Student: The target is a minor capsid protein from Bacillaceae.

Target sequence: MIKPIPKRVLIHEVTYEEYAGNDGWGESYKEPVTLSNVLVQPVSNITRSNTAEEKIFKSLLFFDVVNSYASAEFTFTEKSKVTFEGQVMTVSKVNPCYAFTLHHYEVELT

Starting minibinder sequence: DDDEDDEDLRSILLKLLRRIIERNNLDDAMRKEAEGWISKIEAAGDDEDAVISYARQFLSYLKENGLDDDPRFLIILAYLDDV

Folding the sequences together gives this model.
């Protein structure tokens, strides 16, 4: 039995707009979905040397398959928009984490 | 296999700790020390008290070396506080 990420650290809520492609009029997005019981944390590297890869994103979003909640069906997709506390960020990478089965997502935001 | 991949705490702690090591720029000495702690947790097997004890000690090491700002540190702490 795989323990989900404890709900008490999943204290954030975001608005997620899944990228739907470019139709010649600009970028388009699907209807907003509320993702609740997530964790959004900035990535700090002040005390360490950086590579170009370490400066690609500003925050990580954690979504637990058991304890997090989505108001509608959604898929984590690169280029999607995540709005957290009025700040709009873009999904740059989706990192599933498997512990035998899919356990959670670690989503890189820029 | 004999590592009991469905052992939930040891497995998820190792995944998170390995990602901390992977996503941070450790010097050679820190990497060697970190891999040592990983090995102890792996060797603890089904001994959950040992897994918890080694994981707490590894977190102390990470904190002393300024790696407690990785978001996964907070998650691991929550797992350990629930036991």
């Amino acid at each position: 039995m795989i323990k989900p990420i404890p709900k008490r650290v999943l204290i954030h809520e975001v608005t997620y707009e899944e990228y739907a492609g470019n139709d010649g009029w600009g970028e388009s997005y699907k209807e907003p979905v509320t993702l609740s019981n997530v964790l959004v944390q900035p990535v700090s590297n002040i005390t360490r040397s950086n590579t170009a890869e370490e400066k690609i994103f500003k925050s990580l979003l954690f979504f637990d398959v058991v304890n997090s909640y989505a108001s509608a069906e959604f898929t984590f997709t690169e280029k999607s928009k995540v709005t957290f506390e009025g700040q709009v960020m873009t999904v740059s990478k989706v990192n599933p984490c498997y512990a035998f089965t899919l356990h959670h997502y670690e989503v890189e935001l820029t | 296999d004999d590592d009991e991949d469905d052992e939930d705490l040891r497995s998820i702690l190792l995944k998170l700790l390995r990602r901390i090591i992977e996503r941070n720029n450790l010097d050679d000495a820190m990497r060697k020390e970190a891999e040592g702690w990983i090995s102890k947790i792996e060797a603890a097997g089904d001994d959950e008290d040992a897994v918890i004890s080694y994981a707490r000690q590894f977190l102390s090491y990470l904190k002393e070396n300024g790696l407690d700002d990785d978001p996964r540190f907070l998650i691991i702490l929550a797992y350990l506080d629930d036991v």

All structures and binding changes here are computed predictions, not laboratory measurements.

Would D6E with D8N leave the binder holding the target any differently from the starting sequence?

Tutor: No, predicted binding is essentially the same. Both positions lie in the binder's first helix. D6 only grazes target M1 and I2, and E6 has no steady contact. D8 lies against target M1, I2 and K3 and hydrogen bonds to the K3 backbone, while N8 keeps I2 and bonds to the M1 backbone, perhaps an even trade. The start remains the parent sequence, which only an improvement replaces.

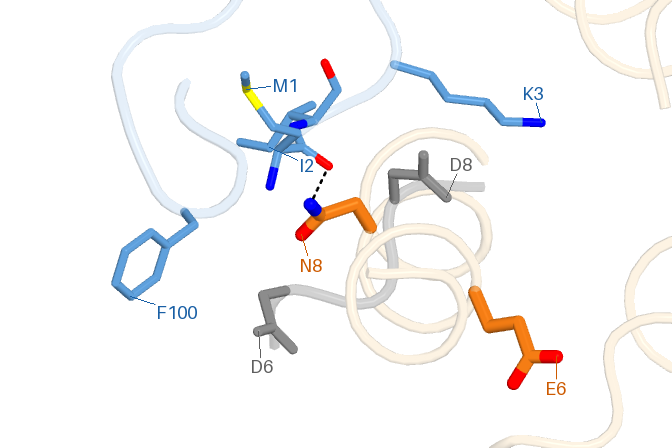
D8N and D6E near target M1, I2, K3 and F100, with old side chains gray, new ones orange and target residues blue. Only one of the repeated predictions is pictured each time, with dashes for its possible hydrogen bonds; the text counts only contacts that most of the models share.

Student: I only have budget for designs that improve binding. Does N25D with P71K qualify?

Tutor: It doesn't; predicted binding goes down. Binder P71, in the fourth helix, rests on target Q41, L60 and F62. Lysine trades L60 for L39 and adds a backbone hydrogen bond to Q41, but its charge may suit this largely nonpolar patch poorly. In the binder's loops, position 25 loses a faint touch on target E54 and D69 loses its bond to target S44, so the blame is uncertain.

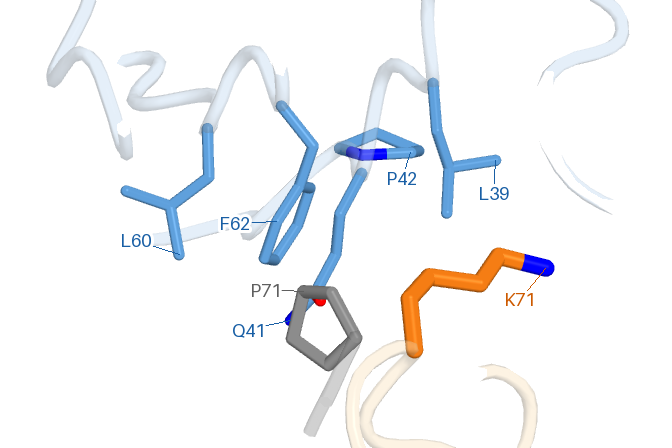
P71K with target L39, Q41, P42, L60 and F62.

Student: Good or bad for binding: R19K with N25F?

Tutor: Neither, in the prediction. Lysine gives up the contacts of binder R19, in the first helix, with target P96 and C97, but preserves the salt bridge to target E106, which may be what matters most. Binder F25 picks up target I46 without a net gain.

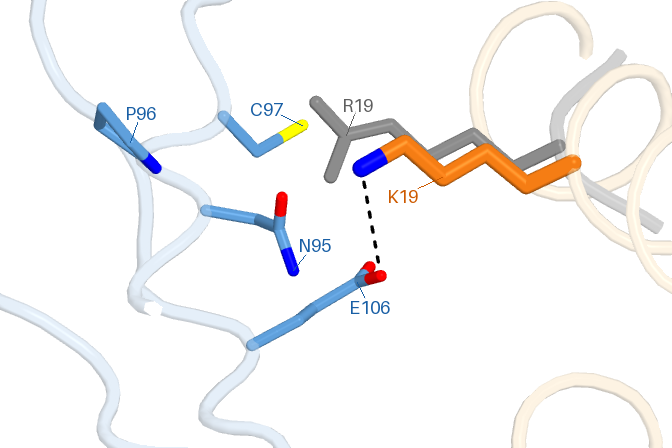
R19K with target N95, P96, C97 and E106.

Student: Assuming the design with N25D and R72L were built, would it beat the parent sequence?

Tutor: Probably not; it is predicted to fall far short. Binder R72, in the fourth helix, lies on target F62 and forms a salt bridge with E106, a pairing leucine cannot make. That loss is a plausible cause, but the new complex has no reliable placement to inspect, and N25D may contribute.

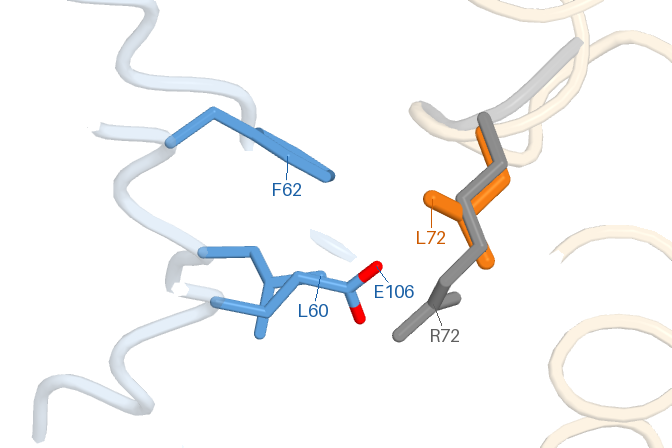
R72L with target L60, F62 and E106.

Student: Is D5V with N24W an upgrade or a downgrade for binding?

Tutor: Neither; it is modelled as a sideways move. Binder position 5 has no stable contact either way. Loop residue N24 hydrogen bonds to target R48, whereas tryptophan leans on target T47. Binder R23 also swaps its salt bridge with target E108 for a hydrogen bond to N95, so gains and losses may cancel.

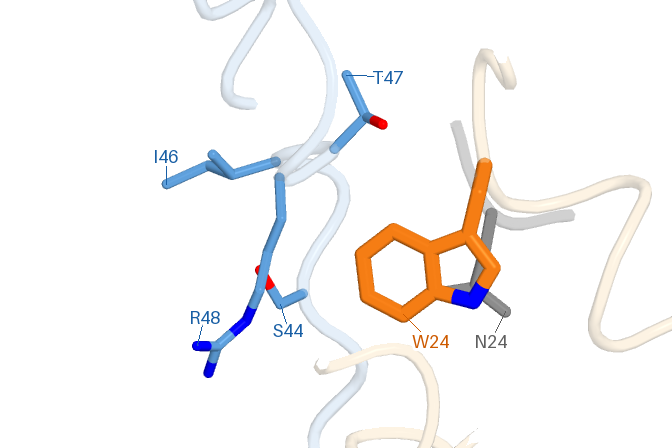
N24W with target S44, I46, T47 and R48.

Student: Predict the consequence of R19H with R23K for target engagement.

Tutor: Probably weaker engagement. These first-helix arginines form salt bridges with target E106 and E108, respectively. H19 manages only a hydrogen bond to E106, and K23, though still positive, finds no lasting partner. Losing both charge pairs likely explains the drop.

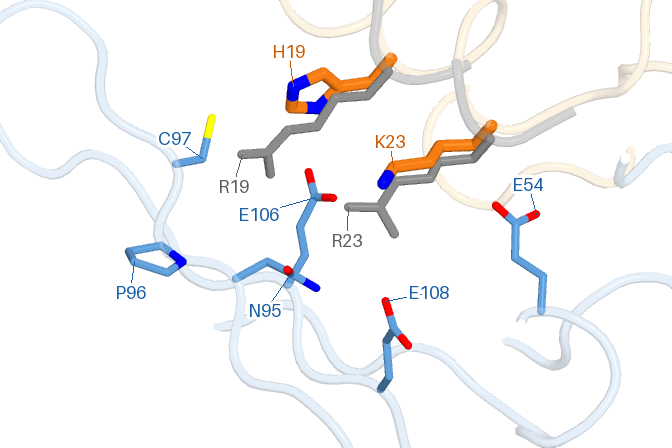
R19H and R23K with target residues including C97, E106 and E108.

Student: Would D6E with L67F bind any differently from the parent sequence?

Tutor: No, essentially no change is expected. Binder E6 again has no steady contact. Loop residue L67 sits against target R48, which phenylalanine only skims, while binder R23 and P71 gain contacts with target N95 and V43. The loop contact seems dispensable or compensated.

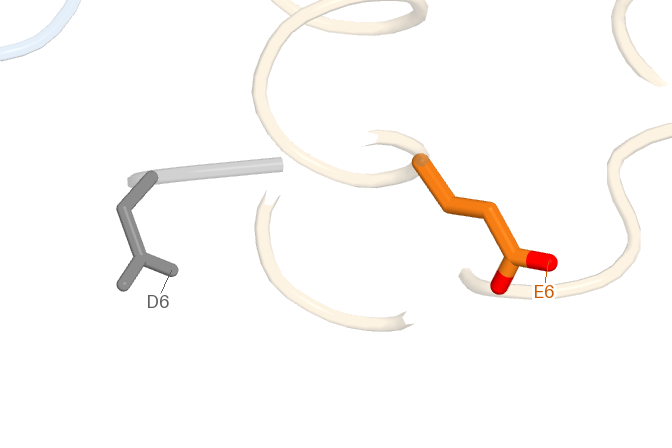
D6E, with the old binder laid onto the new pose and no target residue near enough to draw.

Student: Does D8A with K15V earn a place in my budget?

Tutor: It does; predicted binding goes up. Alanine gives up the binder's hydrogen bond from position 8 to target K3. Valine, like the lysine before it, only brushes target C97 and Y98, now also A99, and binder S11 settles against target F100. Shedding two charges may help the first helix approach this nonpolar stretch, though neither substitution can take sole credit. This becomes the parent sequence.

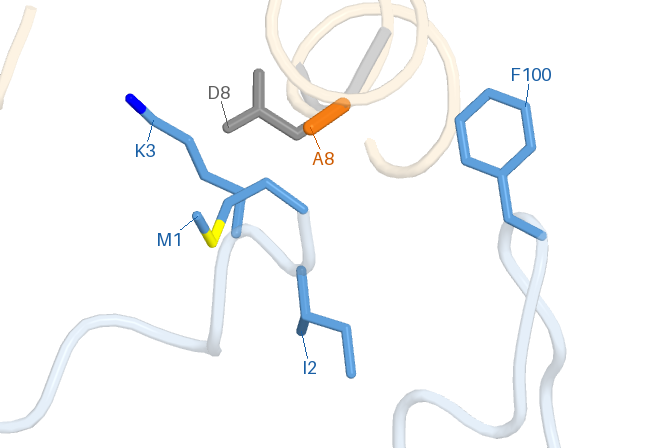
D8A with target M1, I2, K3 and F100.

Student: Good or bad for binding: R23E, N25E, R31S and D81L together?

Tutor: Bad, by the prediction. Binder R23 pairs with target E108 despite sitting near positive K93, and glutamate turns that attraction into a like-charge encounter. This is the likeliest cause, since binder positions 25 and 81 make only glancing contacts before and after, and 31 makes no steady one.

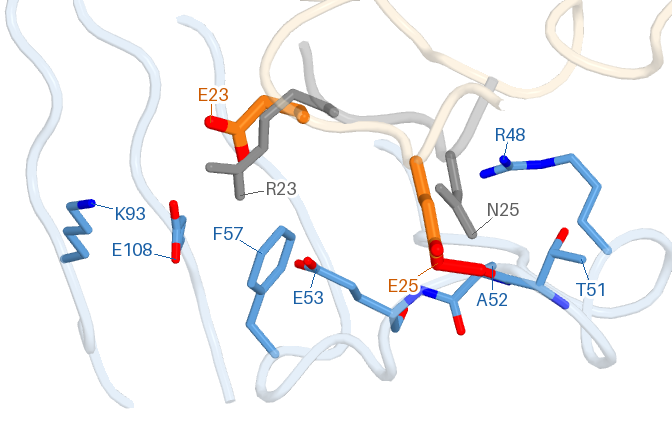
R23E and N25E with target residues including R48, T51, K93 and E108.

Student: If built, would a design with L16F, R19K, N25Q and R72H beat the parent sequence?

Tutor: Probably not; they are predicted to be even. Binder F16 fits against target I5, H103 and H104, where leucine made little contact, and Q25 meets target S49. K19 keeps the salt bridge to target E106, while H72 hydrogen bonds to E106 and stays on F62. Lost first-helix contacts with target K3, A99 and F100 may offset the gains. In this company, position 72 can do without arginine.

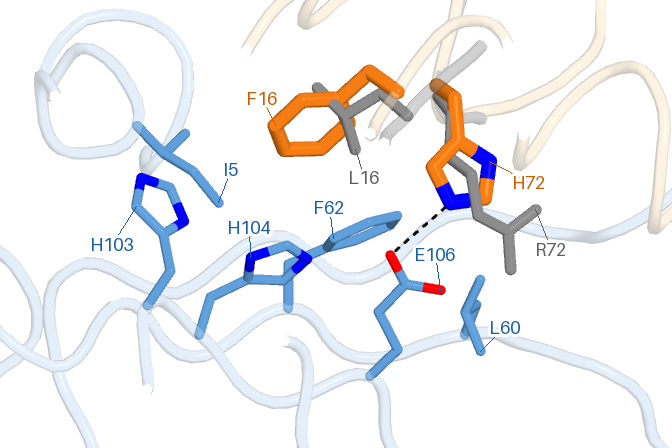
R72H and L16F with target I5, L60, F62, H103, H104 and E106.

Student: Upgrade or downgrade: E7R, S11A, P71I and D82G?

Tutor: A large predicted downgrade. Glycine removes the salt bridge from binder D82 to target R8 and may loosen the fourth helix. Binder I71 shifts from target L60 to L39, as lysine did. Binder R7 mostly loses glutamate's contact with target F100, although A11 stays on that ring. Several losses could be adding up.

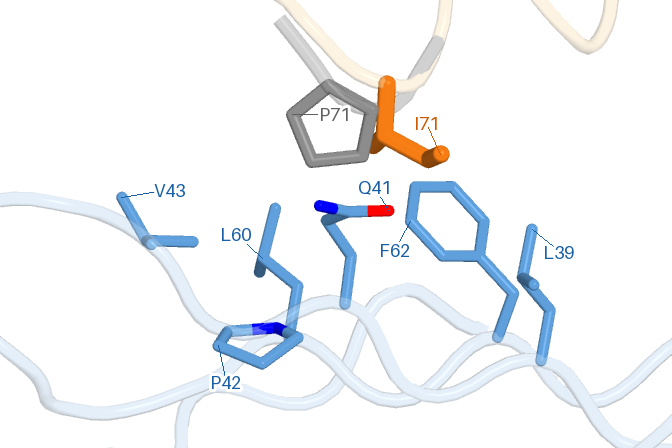
P71I with target L39, Q41, P42, V43, L60 and F62.

Student: What do you predict for engagement with V15Y, N24Q, D69S and D81L?

Tutor: Probably much weaker engagement. Binder Y15 presses on target C97 and H104, and S69 meets target I46, both replacing light contacts. However, Q24 loses asparagine's hydrogen bond to target N45, binder I12 leaves target A99, and the binder's A78 backbone loses its bond to target R8, which position 81 still only grazes. The bulky tyrosine might displace the binder, but its effect isn't isolated.

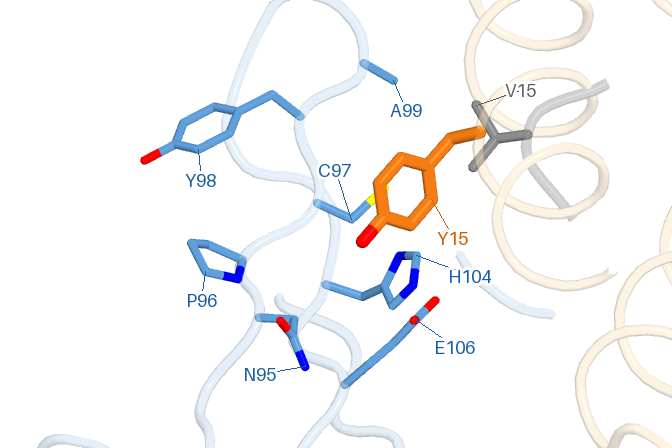
V15Y with target residues including C97, Y98, A99 and H104.

Student: Would I12A with L74K change how the binder holds the target?

Tutor: Yes, it is predicted to bind more strongly. Binder I12 rests on target A99 and H103. Alanine hardly reaches H103, but neighboring binder V15 now nestles against target Y98, H103 and H104, so a smaller residue may let the helix seat more closely. In the fourth helix, K74 lightly touches target L39 and Q41, as leucine did, and also V9. Either substitution may contribute, and both enter the parent sequence.

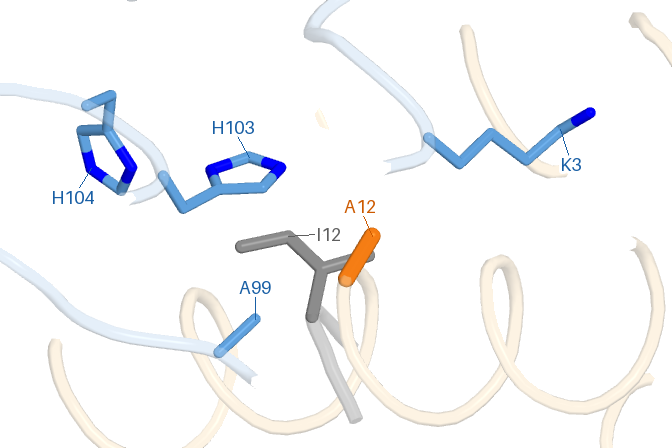
I12A with target K3, A99, H103 and H104.

Student: Does L9I with K74E qualify for my improvements-only budget?

Tutor: It doesn't; computed binding falls sharply. Binder position 9 stays on target K3. E74 retains only a faint touch on target Q41, and the binder's loops lose a contact with target N50 and a salt bridge to R48. Reversing a charge on an already acidic binder may shift its placement, but the local contacts don't explain so large a fall.

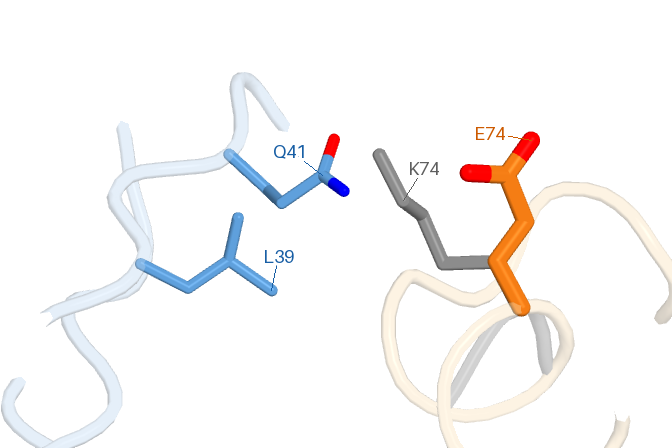
K74E with target L39 and Q41.

Student: Good or bad for binding: R19K with A78W?

Tutor: Very bad, as modelled. Binder A78, in the fourth helix, tucks against target P6, its backbone hydrogen bonding to target R8. Tryptophan touches P6, R8 and V9 but loses that bond. Binder K19 lacks the salt bridge to target E106, and V15 comes away from target Y98, H103 and H104. Since earlier designs tolerate R19K, I suspect the large ring levers the binder out of position.

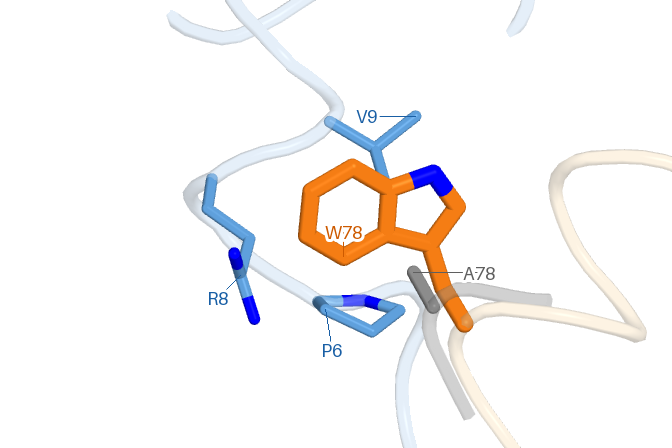
A78W with target P6, R8 and V9.

Student: Assuming D1S, S11E, N25P and V51I were built together, would they beat the parent sequence?

Tutor: Most likely, yes, going by the prediction. Binder E11 keeps serine's contact with target F100 and extends to A99. Position 25 moves from target N50 to R48, and proline may stiffen that binder loop. Positions 1 and 51 have no steady target contact, though indirect effects are possible. All four join the parent sequence, with the credit unresolved.

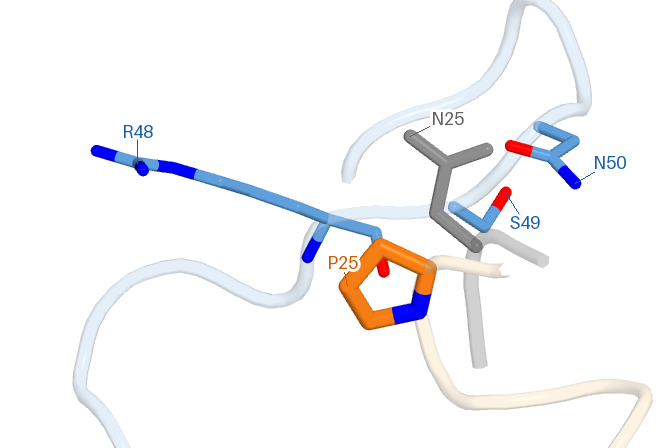
N25P with target R48, S49 and N50.

Student: Is the design with E4L, D5M, L26V and A55S an upgrade or a downgrade?

Tutor: Neither; predicted binding moves sideways. Binder position 4 loosens its contact with target M1 while M5 gains M1 and K3, and V15 slips off target H104, apparently an even exchange. Binder positions 26 and 55 remain without stable contacts. The parent sequence stands.

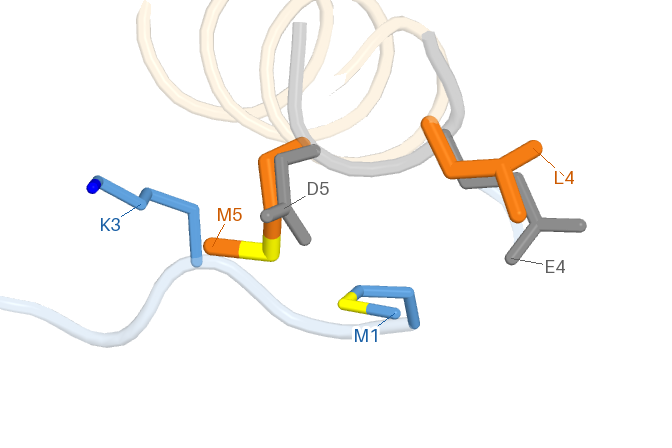
D5M and E4L with target M1 and K3.

Student: Which design is best overall?

Tutor: The one carrying D1S, D8A, S11E, I12A, K15V, N25P, V51I and L74K. It is predicted to bind far better than the start, with a confidently modelled interface.

Final sequence: SDDEDDEALREALLVLLRRIIERNPLDDAMRKEAEGWISKIEAAGDDEDAIISYARQFLSYLKENGLDDDPRFKIILAYLDDV

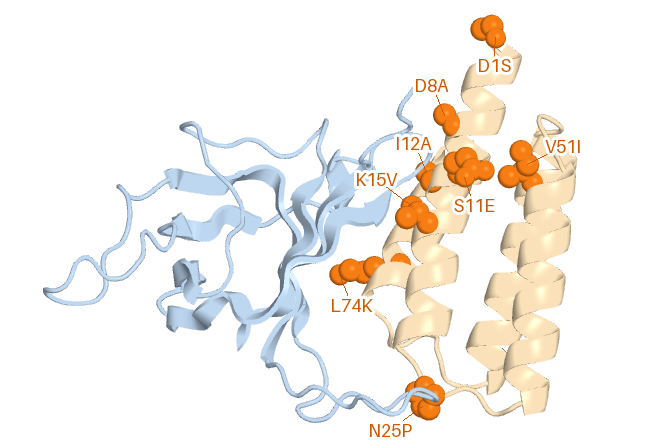
The whole final complex, with the target pale blue, the binder pale orange and side chains that differ from the start as orange spheres.

Student: What does this target want from a binder?

Tutor: The predictions favor an interface carried by the first and fourth helices. On the first, they favor small residues at 8 and 12 together with a compact nonpolar one at 15, which fits against target C97 through A99 and H104. Glutamate at 11 and a loop proline at 25 are favored as part of a group.

Target E106 and E108 appear to want positive or hydrogen-bonding partners, supplied by binder R19, R23 and R72. Lysine at 19 and histidine at 72 are tolerated in designs where they still engage E106.

On the fourth helix, the predictions favor proline at 71 against target F62, lysine at 74 by target Q41, a small residue at 78 against target P6, and aspartate at 82 for target R8. Binder I75 covers target I5, L39 and F62, while Y79 hydrogen bonds to target H103 and the backbone of K3 through I5. Both look central, though neither is varied.

The designs predicted to lose ground include those with acidic residues at 23, 25 or 74, histidine at 19 with lysine at 23, leucine at 72, large aromatics at 15 or 78, glycine at 82, or a replacement for P71. Each comes alongside other substitutions, so treat these as likely hazards whose individual costs are unknown.